# Side-chain swaps in a minibinder against a putative pre-16S rRNA nuclease

A phenylalanine at the very end of the target chain marks one edge of this binding site, which spreads across helices, loops and a stretch of strand. The target is the putative pre-16S rRNA nuclease of Flavobacterium johnsoniae, and the binder is an 86-residue helical miniprotein.

Target sequence: MPRILSIDYGQKRTGIAVTDEMQIIASGLTTIPTHTLIDFLKDYFAKEKVEAVLIGEPKQMNGQPSESASVINGFVTHFSNIFPDMKVIRVDERFTSKMAFQTMLDSGLSKKQRQNKGLIDEISATIMLQDYLSSKRF

Starting binder: MTELEKEKQKLFKVANKIFLLLRIYEHYAEETGTVPESLIKNIERRKKRVKKLMRAVHRDKDGSTLKPVKKILKRLEKFKKRFLNQ

Predicted starting complex, target first:
């Protein structure tokens, strides 16, 4: 069965995770400069079967759109123009950063060791994908 | 939900947690060249649980569902050999 890919989109850095071909395990793939993202996706989709892409929908805790929402919505529009047959699933990521932080605490690494921003972005994309897989199996 | 489905859910949840921790430790090892043995013990506890759950699921006629979990365990053993056999 095809993979599912998740994107933790940021202005400078983007975290990416993918599932295995059984859609059982979510794994962090990479964190890349955002300006390289479309070229990365073109290469990846040429080599791997992907059925859907998860993209976060950042909202403030009061439910109002965050300032970054317009940037991410612009990316989603651009993505859909380039990949019109690719299914896009928007996911609420208000709690993903908290879960990523908790996972870093569970790792047992020191505070300094937990400051790797690229790792945090990759973990956030992975957790987003893990949550999706859990809900889909019900 | 059937008993088998419940056991599979537990298995996949623990396996996903192992791989998430393993990715964190791989990043740490790439930057520092080593991994403290105490961090590996954090994963080993979960590895024992995964092996127990895999035995409980072994009657699944679709044995292919265990393949991604086995791949994670192989990656963990390769990581341990590389960074604990200084």
């Amino acid at each position: 069965m095809p993979r599912i890919l998740s994107i933790d989109y940021g202005q400078k850095r983007t975290g990416i995770a993918v599932t295995d071909e059984m859609q059982i395990i979510a794994s962090g793939l990479t964190t890349i400069p955002t300006h390289t993202l479309i070229d990365f996706l073109k290469d990846y989709f040429a080599k791997e079967k992907v059925e859907a892409v998860l993209i976060g929908e950042p909202k403030q805790m009061n439910g109002q759109p965050s300032e970054s929402a317009s940037v991410i919505n612009g990316f989603v529009t651009h993505f859909s123009n380039i990949f019109p047959d690719m299914k896009v699933i928007r996911v609420d990521e208000r709690f993903t950063s908290k879960m990523a932080f908790q996972t870093m605490l569970d790792s047992g690494l020191s505070k300094k060791q937990r400051q790797n921003k690229g790792l945090i972005d990759e973990i956030s994309a992975t957790i987003m994908l893990q949550d999706y897989l859990s809900s889909k199996r019900f | 939900m059937t008993e088998l489905e419940k056991e599979k859910q537990k298995l996949f949840k623990v396996a996903n947690k192992i791989f998430l921790l393993l990715r964190i430790y791989e990043h740490y090892a790439e930057e520092t060249g080593t991994v403290p043995e105490s961090l590996i013990k954090n994963i080993e506890r979960r590895k024992k649980r995964v092996k127990k759950l895999m035995r409980a699921v072994h009657r699944d006629k679709d044995g292919s569902t265990l393949k991604p979990v086995k791949k994670i365990l192989k990656r963990l053993e390769k990581f341990k050999k590389r960074f604990l056999n200084q």

All structures and binding changes here are computed, and none has been checked by measurement. Each design is built on, and compared with, the best so far, called the reference. Swaps always refer to binder residues.

## Tyr28→Phe

The Tyr28→Phe variant is a stronger predicted binder than the starting design and becomes the reference. On helix 1, the tyrosine rests against target Leu109 and Gln113 and hydrogen-bonds to the latter. Phenylalanine, lacking the hydroxyl, keeps only the Gln113 packing. The bond seems dispensable, but the whole binder shifts, so local contacts do not explain the gain.

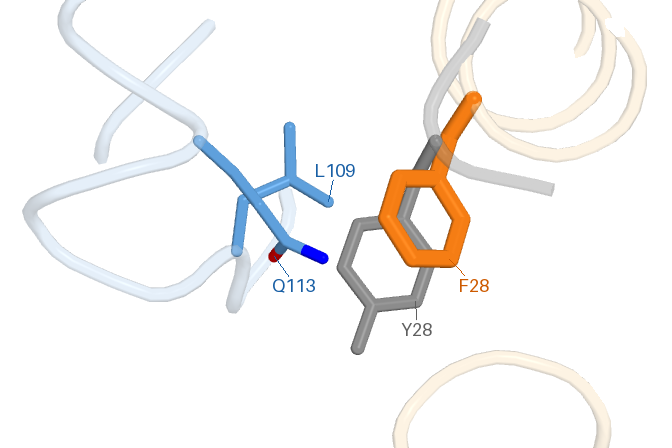
Tyr28→Phe, with the old side chain gray, the new one orange, and target Leu109 and Gln113 blue. Here and below, any dashes link polar atoms that lie close in one sampled model; the discussion ignores those that don't recur across predictions.

## Phe19→Ser and Thr65→Ile

With Phe19→Ser and Thr65→Ile, the binder is predicted to engage the target more readily, and both carry forward. On helix 1, Phe19 lies against target Ile25 and Ser27, whereas the small serine hydrogen-bonds to Ser27 and the Ala26 backbone. On helix 3, Thr65 has no lasting partner, while isoleucine finds target Ile24. Either the polar pairing or the nonpolar contact could help, and the binder shifts again.

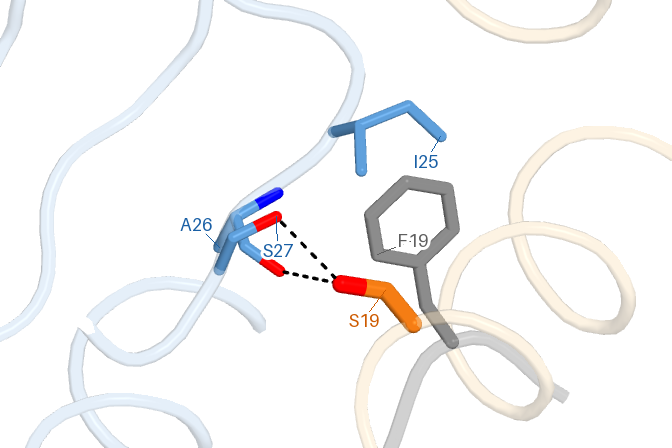
Phe19→Ser beside target Ile25, Ala26 and Ser27.

## Glu5→Arg and Leu20→Ala

In the Glu5→Arg, Leu20→Ala variant, predicted recognition is about unchanged, so the reference stays. Position 5 trades a glancing contact with target Phe138 for a bond to the Arg137 backbone. Leu20, midway along helix 1, meets target Thr103, Ile123, Thr126, Ile127 and Gln130, a patch alanine hardly reaches. A gain may offset a loss, or both may matter little.

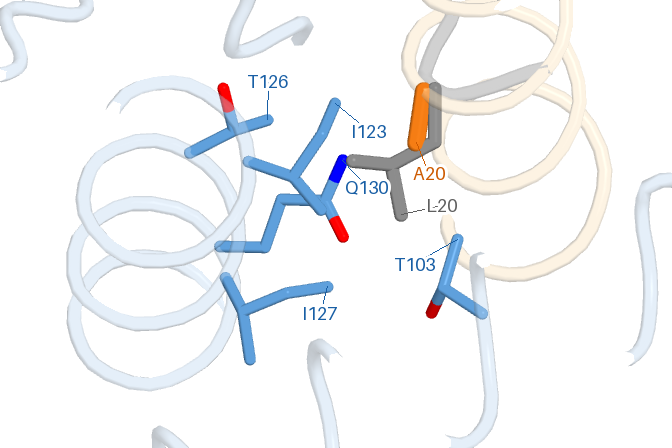
Leu20→Ala with target Thr103, Ile123, Thr126, Ile127 and Gln130.

## Phe12→Trp and Phe28→Trp

Consider Phe12→Trp with Phe28→Trp, a pair that leaves predicted binding much the same and is not kept. On helix 1, Trp12 retains target Ile24, Leu133, Ser134 and Phe138, exchanges Arg137 for Gln130, and bonds to the Ile24 backbone. Either ring at position 28 meets target Leu109 and Gln113. The extra bulk appears tolerated.

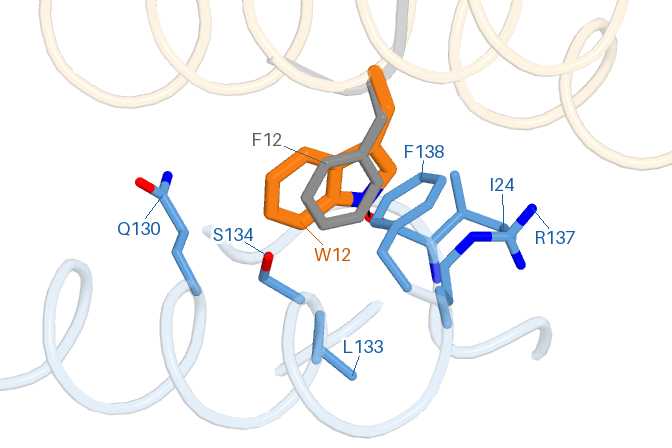
Phe12→Trp among target Ile24, Gln130, Leu133, Ser134, Arg137 and Phe138.

## Gln9→Lys

The computed affinity of the Gln9→Lys variant comes out about even with the reference, which stands. Both side chains lean from helix 1 onto target Phe138, and the added charge finds no partner.

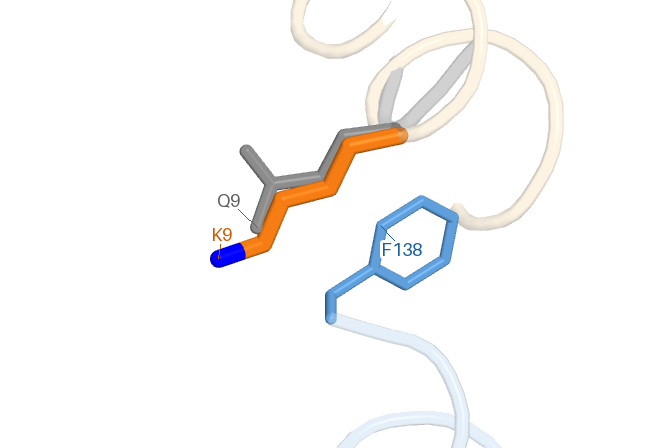
Gln9→Lys next to target Phe138.

## Gln9→Ser and Arg23→Asn

The Gln9→Ser, Arg23→Asn variant is a weaker predicted binder than the reference. Ser9 still touches target Phe138. On helix 1, Arg23 forms a salt bridge with target Glu122 and bonds to the Leu29 backbone; neutral asparagine hydrogen-bonds to Glu122 and the Gly28 backbone instead. The lost charge pair is a plausible cause, though it is not tested alone.

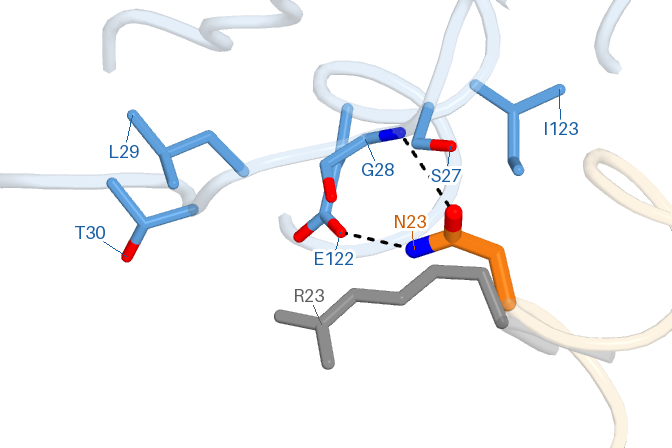
Arg23→Asn near target Gly28, Leu29, Glu122 and Ile123.

## Ala15→Phe and Ile72→Val

With Ala15→Phe and Ile72→Val, the binder is expected to bind far less readily. On helix 1, Phe15 presses on target Ile25, which alanine only grazes. On helix 3, valine loses a faint contact with target Ser27. Binder Asn16 also loses its bond to the target Ile24 backbone, and binder Phe12 leaves target Leu133 and Ser134, so the new ring may displace its neighbours.

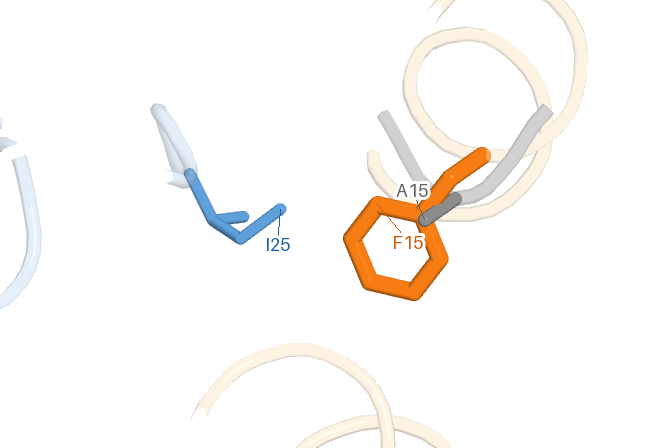
Ala15→Phe beside target Ile25.

## Gln9→Asn and Tyr25→Ile

In the Gln9→Asn, Tyr25→Ile variant, modelled recognition holds steady, and neither swap is kept. Asn9 stays against target Phe138 and adds a hydrogen bond to Arg137. Further along helix 1, isoleucine gives up the tyrosine's packing and backbone bond with target Ser107. The effects may cancel.

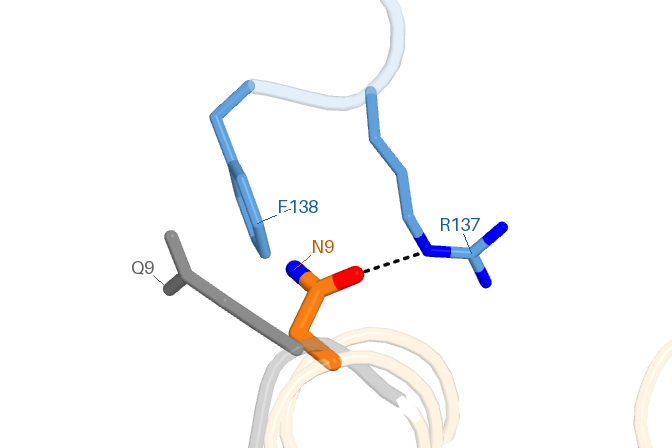
Gln9→Asn with target Arg137 and Phe138.

## Leu20→Ile, Asn42→Ser and Ile72→Leu

Consider Leu20→Ile, Asn42→Ser and Ile72→Leu, which together improve predicted binding and enter the reference. Ile20 keeps target Ile123, Thr126 and Gln130 but drops Thr103 and Ile127. On helix 2, Ser42 loses the asparagine's bonds to the backbone of target Asp106 and Ser107. Position 72 goes from brushing target Ser27 to resting on Ile25, and binder Pro36 gains target Gly108 and Leu109. New nonpolar packing may outweigh the losses, but no single swap can be credited.

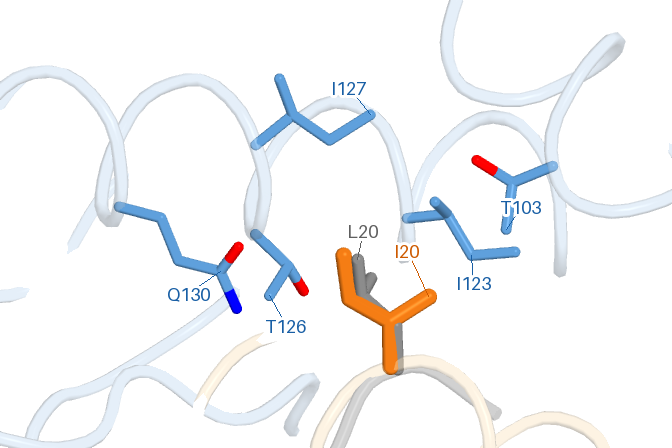
Leu20→Ile among target Thr103, Ile123, Thr126, Ile127 and Gln130.

## Ile20→Tyr

The predicted affinity of the Ile20→Tyr variant falls behind the reference. Tyrosine touches target Thr103 but abandons Ile123, Thr126 and Gln130. Its ring is probably too large for the space that aliphatic side chains occupy here.

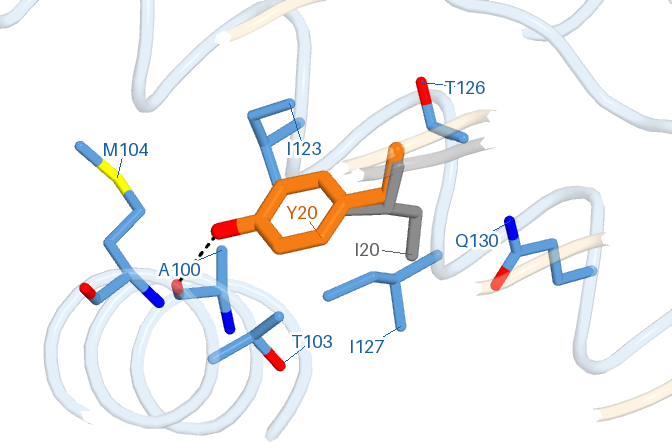
Ile20→Tyr near target Thr103, Ile123, Thr126 and Gln130.

## Phe28→His and Leu72→Tyr

The Phe28→His, Leu72→Tyr variant is modelled as a weaker binder than the reference. Histidine keeps target Leu109 and Gln113, hydrogen-bonds to Gln113 and loses Leu119. Tyr72 sits on target Ile25, as leucine does. These contacts do not settle which swap is costly.

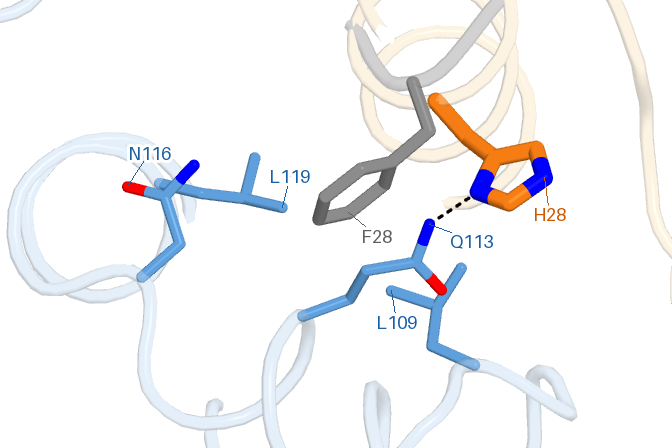
Phe28→His with target Leu109, Gln113, Asn116 and Leu119.

## Pro36→Ser and Pro68→Tyr

Given Pro36→Ser and Pro68→Tyr, the binder is predicted to bind far less readily. Pro36, in a loop, nestles against target Gly108 and Leu109, while serine only skims Ser107 and Gly108. On helix 3, Tyr68 keeps the proline's partners, target Asp20, Met22 and Ile24. Binder Asn16, however, loses both bonds to the target backbone, suggesting that replacing these rigid residues disturbs how helix 1 sits.

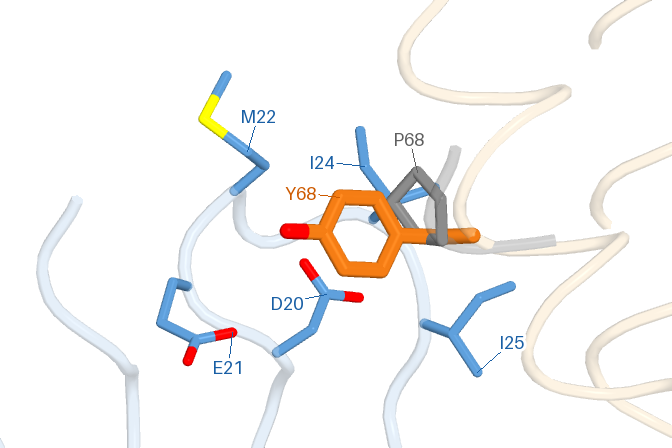
Pro68→Tyr beside target Asp20, Met22 and Ile24.

## Gln9→Asp, Asn16→Asp and Ser19→Leu

In the Gln9→Asp, Asn16→Asp, Ser19→Leu variant, predicted recognition is far poorer. Asp9 still meets target Phe138. The Asn16 amide donates hydrogen bonds to the backbone of target Ile24 and Ala26; aspartate cannot, although it gains a salt bridge to Arg137. Leu19 replaces the serine's bonds to target Ala26 and Ser27 with packing against Ile25 and Ser27. Dismantling this polar network likely explains the drop, with each swap's share unknown.

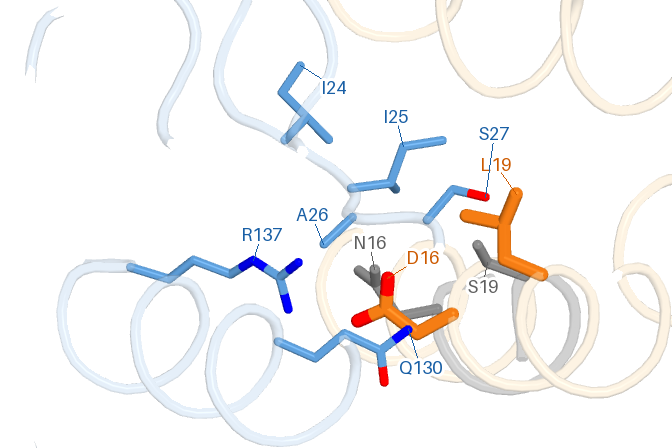
Asn16→Asp and Ser19→Leu with target Ile24, Ile25, Ala26, Ser27, Gln130 and Arg137.

## Phe28→Gln

Consider Phe28→Gln, which leaves predicted binding about level and is not adopted. Like histidine, glutamine keeps target Leu109 and Gln113, bonds to Gln113 and loses Leu119. A ring therefore seems optional, which casts some suspicion on Leu72→Tyr in the earlier pair.

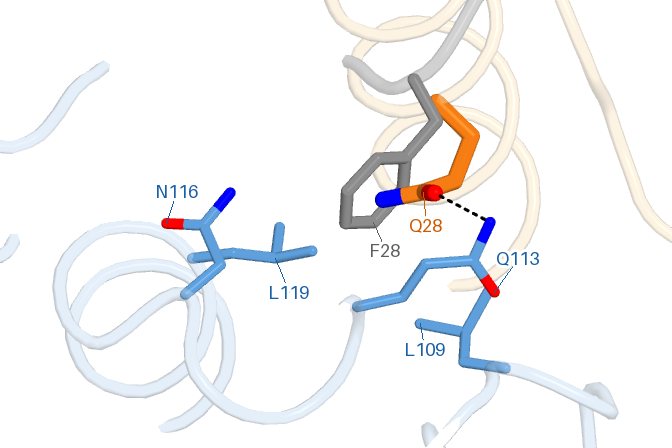
Phe28→Gln with target Leu109, Gln113, Asn116 and Leu119.

## Ile20→Val and Ser38→Pro

The computed affinity of the Ile20→Val, Ser38→Pro variant roughly matches the reference, which stays. Valine holds target Ile123 but no longer reaches Thr126 or Gln130. On helix 2, proline exchanges the serine's bond to the target Ser107 backbone for contact with Gly108. Position 20 again seems to tolerate shrinking.

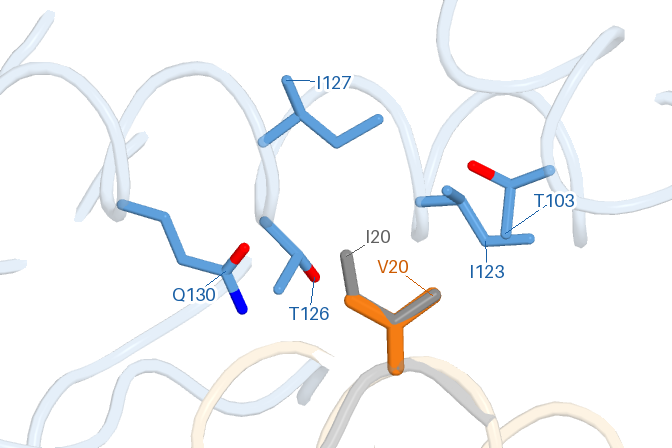
Ile20→Val near target Ile123, Thr126 and Gln130.

## Thr34→His

The Thr34→His variant is predicted to bind much like the reference and is set aside. The loop's backbone hydrogen bond to target Gln113 gives way to a light touch, so that bond appears to contribute little.

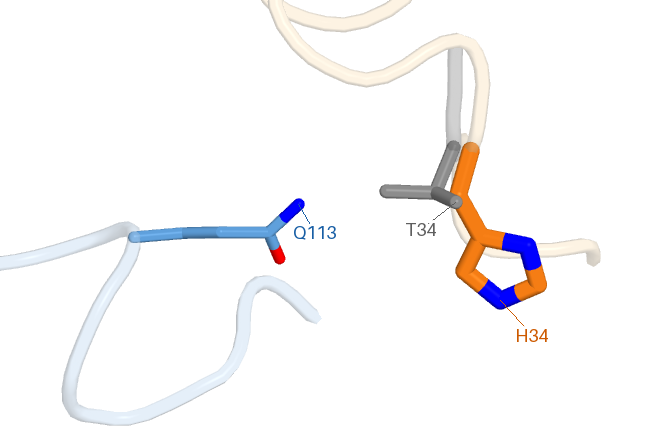
Thr34→His beside target Gln113.

## Lys8→Ala and Leu39→Met

With Lys8→Ala and Leu39→Met, the binder is expected to bind less readily. On helix 1, alanine loses the lysine's marginal contact with target Phe138. On helix 2, methionine reaches target Leu109, but the backbone-to-backbone bond with Ser107 disappears. Binder Phe12 also parts from target Leu133 and Ser134, so the cost may be spread across the interface.

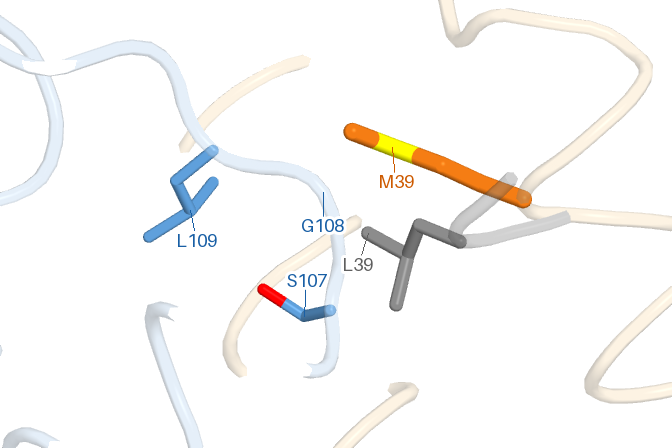
Leu39→Met with target Ser107, Gly108 and Leu109.

## The resulting design

The best design overall carries Phe19→Ser, Leu20→Ile, Tyr28→Phe, Asn42→Ser, Thr65→Ile and Ile72→Leu. Its predicted binding is far better than that of the start, and its interface is modelled with confidence.

Final binder: MTELEKEKQKLFKVANKISILLRIYEHFAEETGTVPESLIKSIERRKKRVKKLMRAVHRDKDGSILKPVKKLLKRLEKFKKRFLNQ

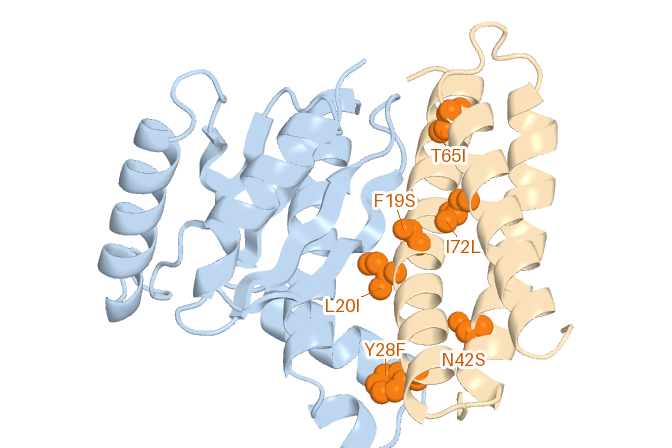
The whole final complex, with the target pale blue, the binder pale orange and the side chains that differ from the start as orange spheres.

## What this target wants from a binder

The predictions favor a helix that offers compact hydrogen-bonding side chains to the target from Ile24 to Ser27, as binder Asn16 and Ser19 do. All the largest predicted losses coincide with Asn16 bonds to that backbone breaking. On either side, the favored design places an aromatic residue at position 12 against target Ile24, Leu133, Ser134 and Phe138, and arginine at 23 opposite target Glu122.

Modest aliphatic side chains suit position 20 against target Ile123, 65 against target Ile24 and 72 against target Ile25, though these gains come only from combined swaps. At binder position 28, phenylalanine is preferred to tyrosine, and glutamine does about as well as phenylalanine. Positions 9 and 34 appear tolerant.

The predictions argue against tyrosine at binder position 20. With less certainty about individual swaps, they also discourage bulk at 15, aspartate at 16 with leucine at 19, a neutral residue at 23, replacing the prolines at 36 and 68, and the pairings of His28 with Tyr72 and Ala8 with Met39.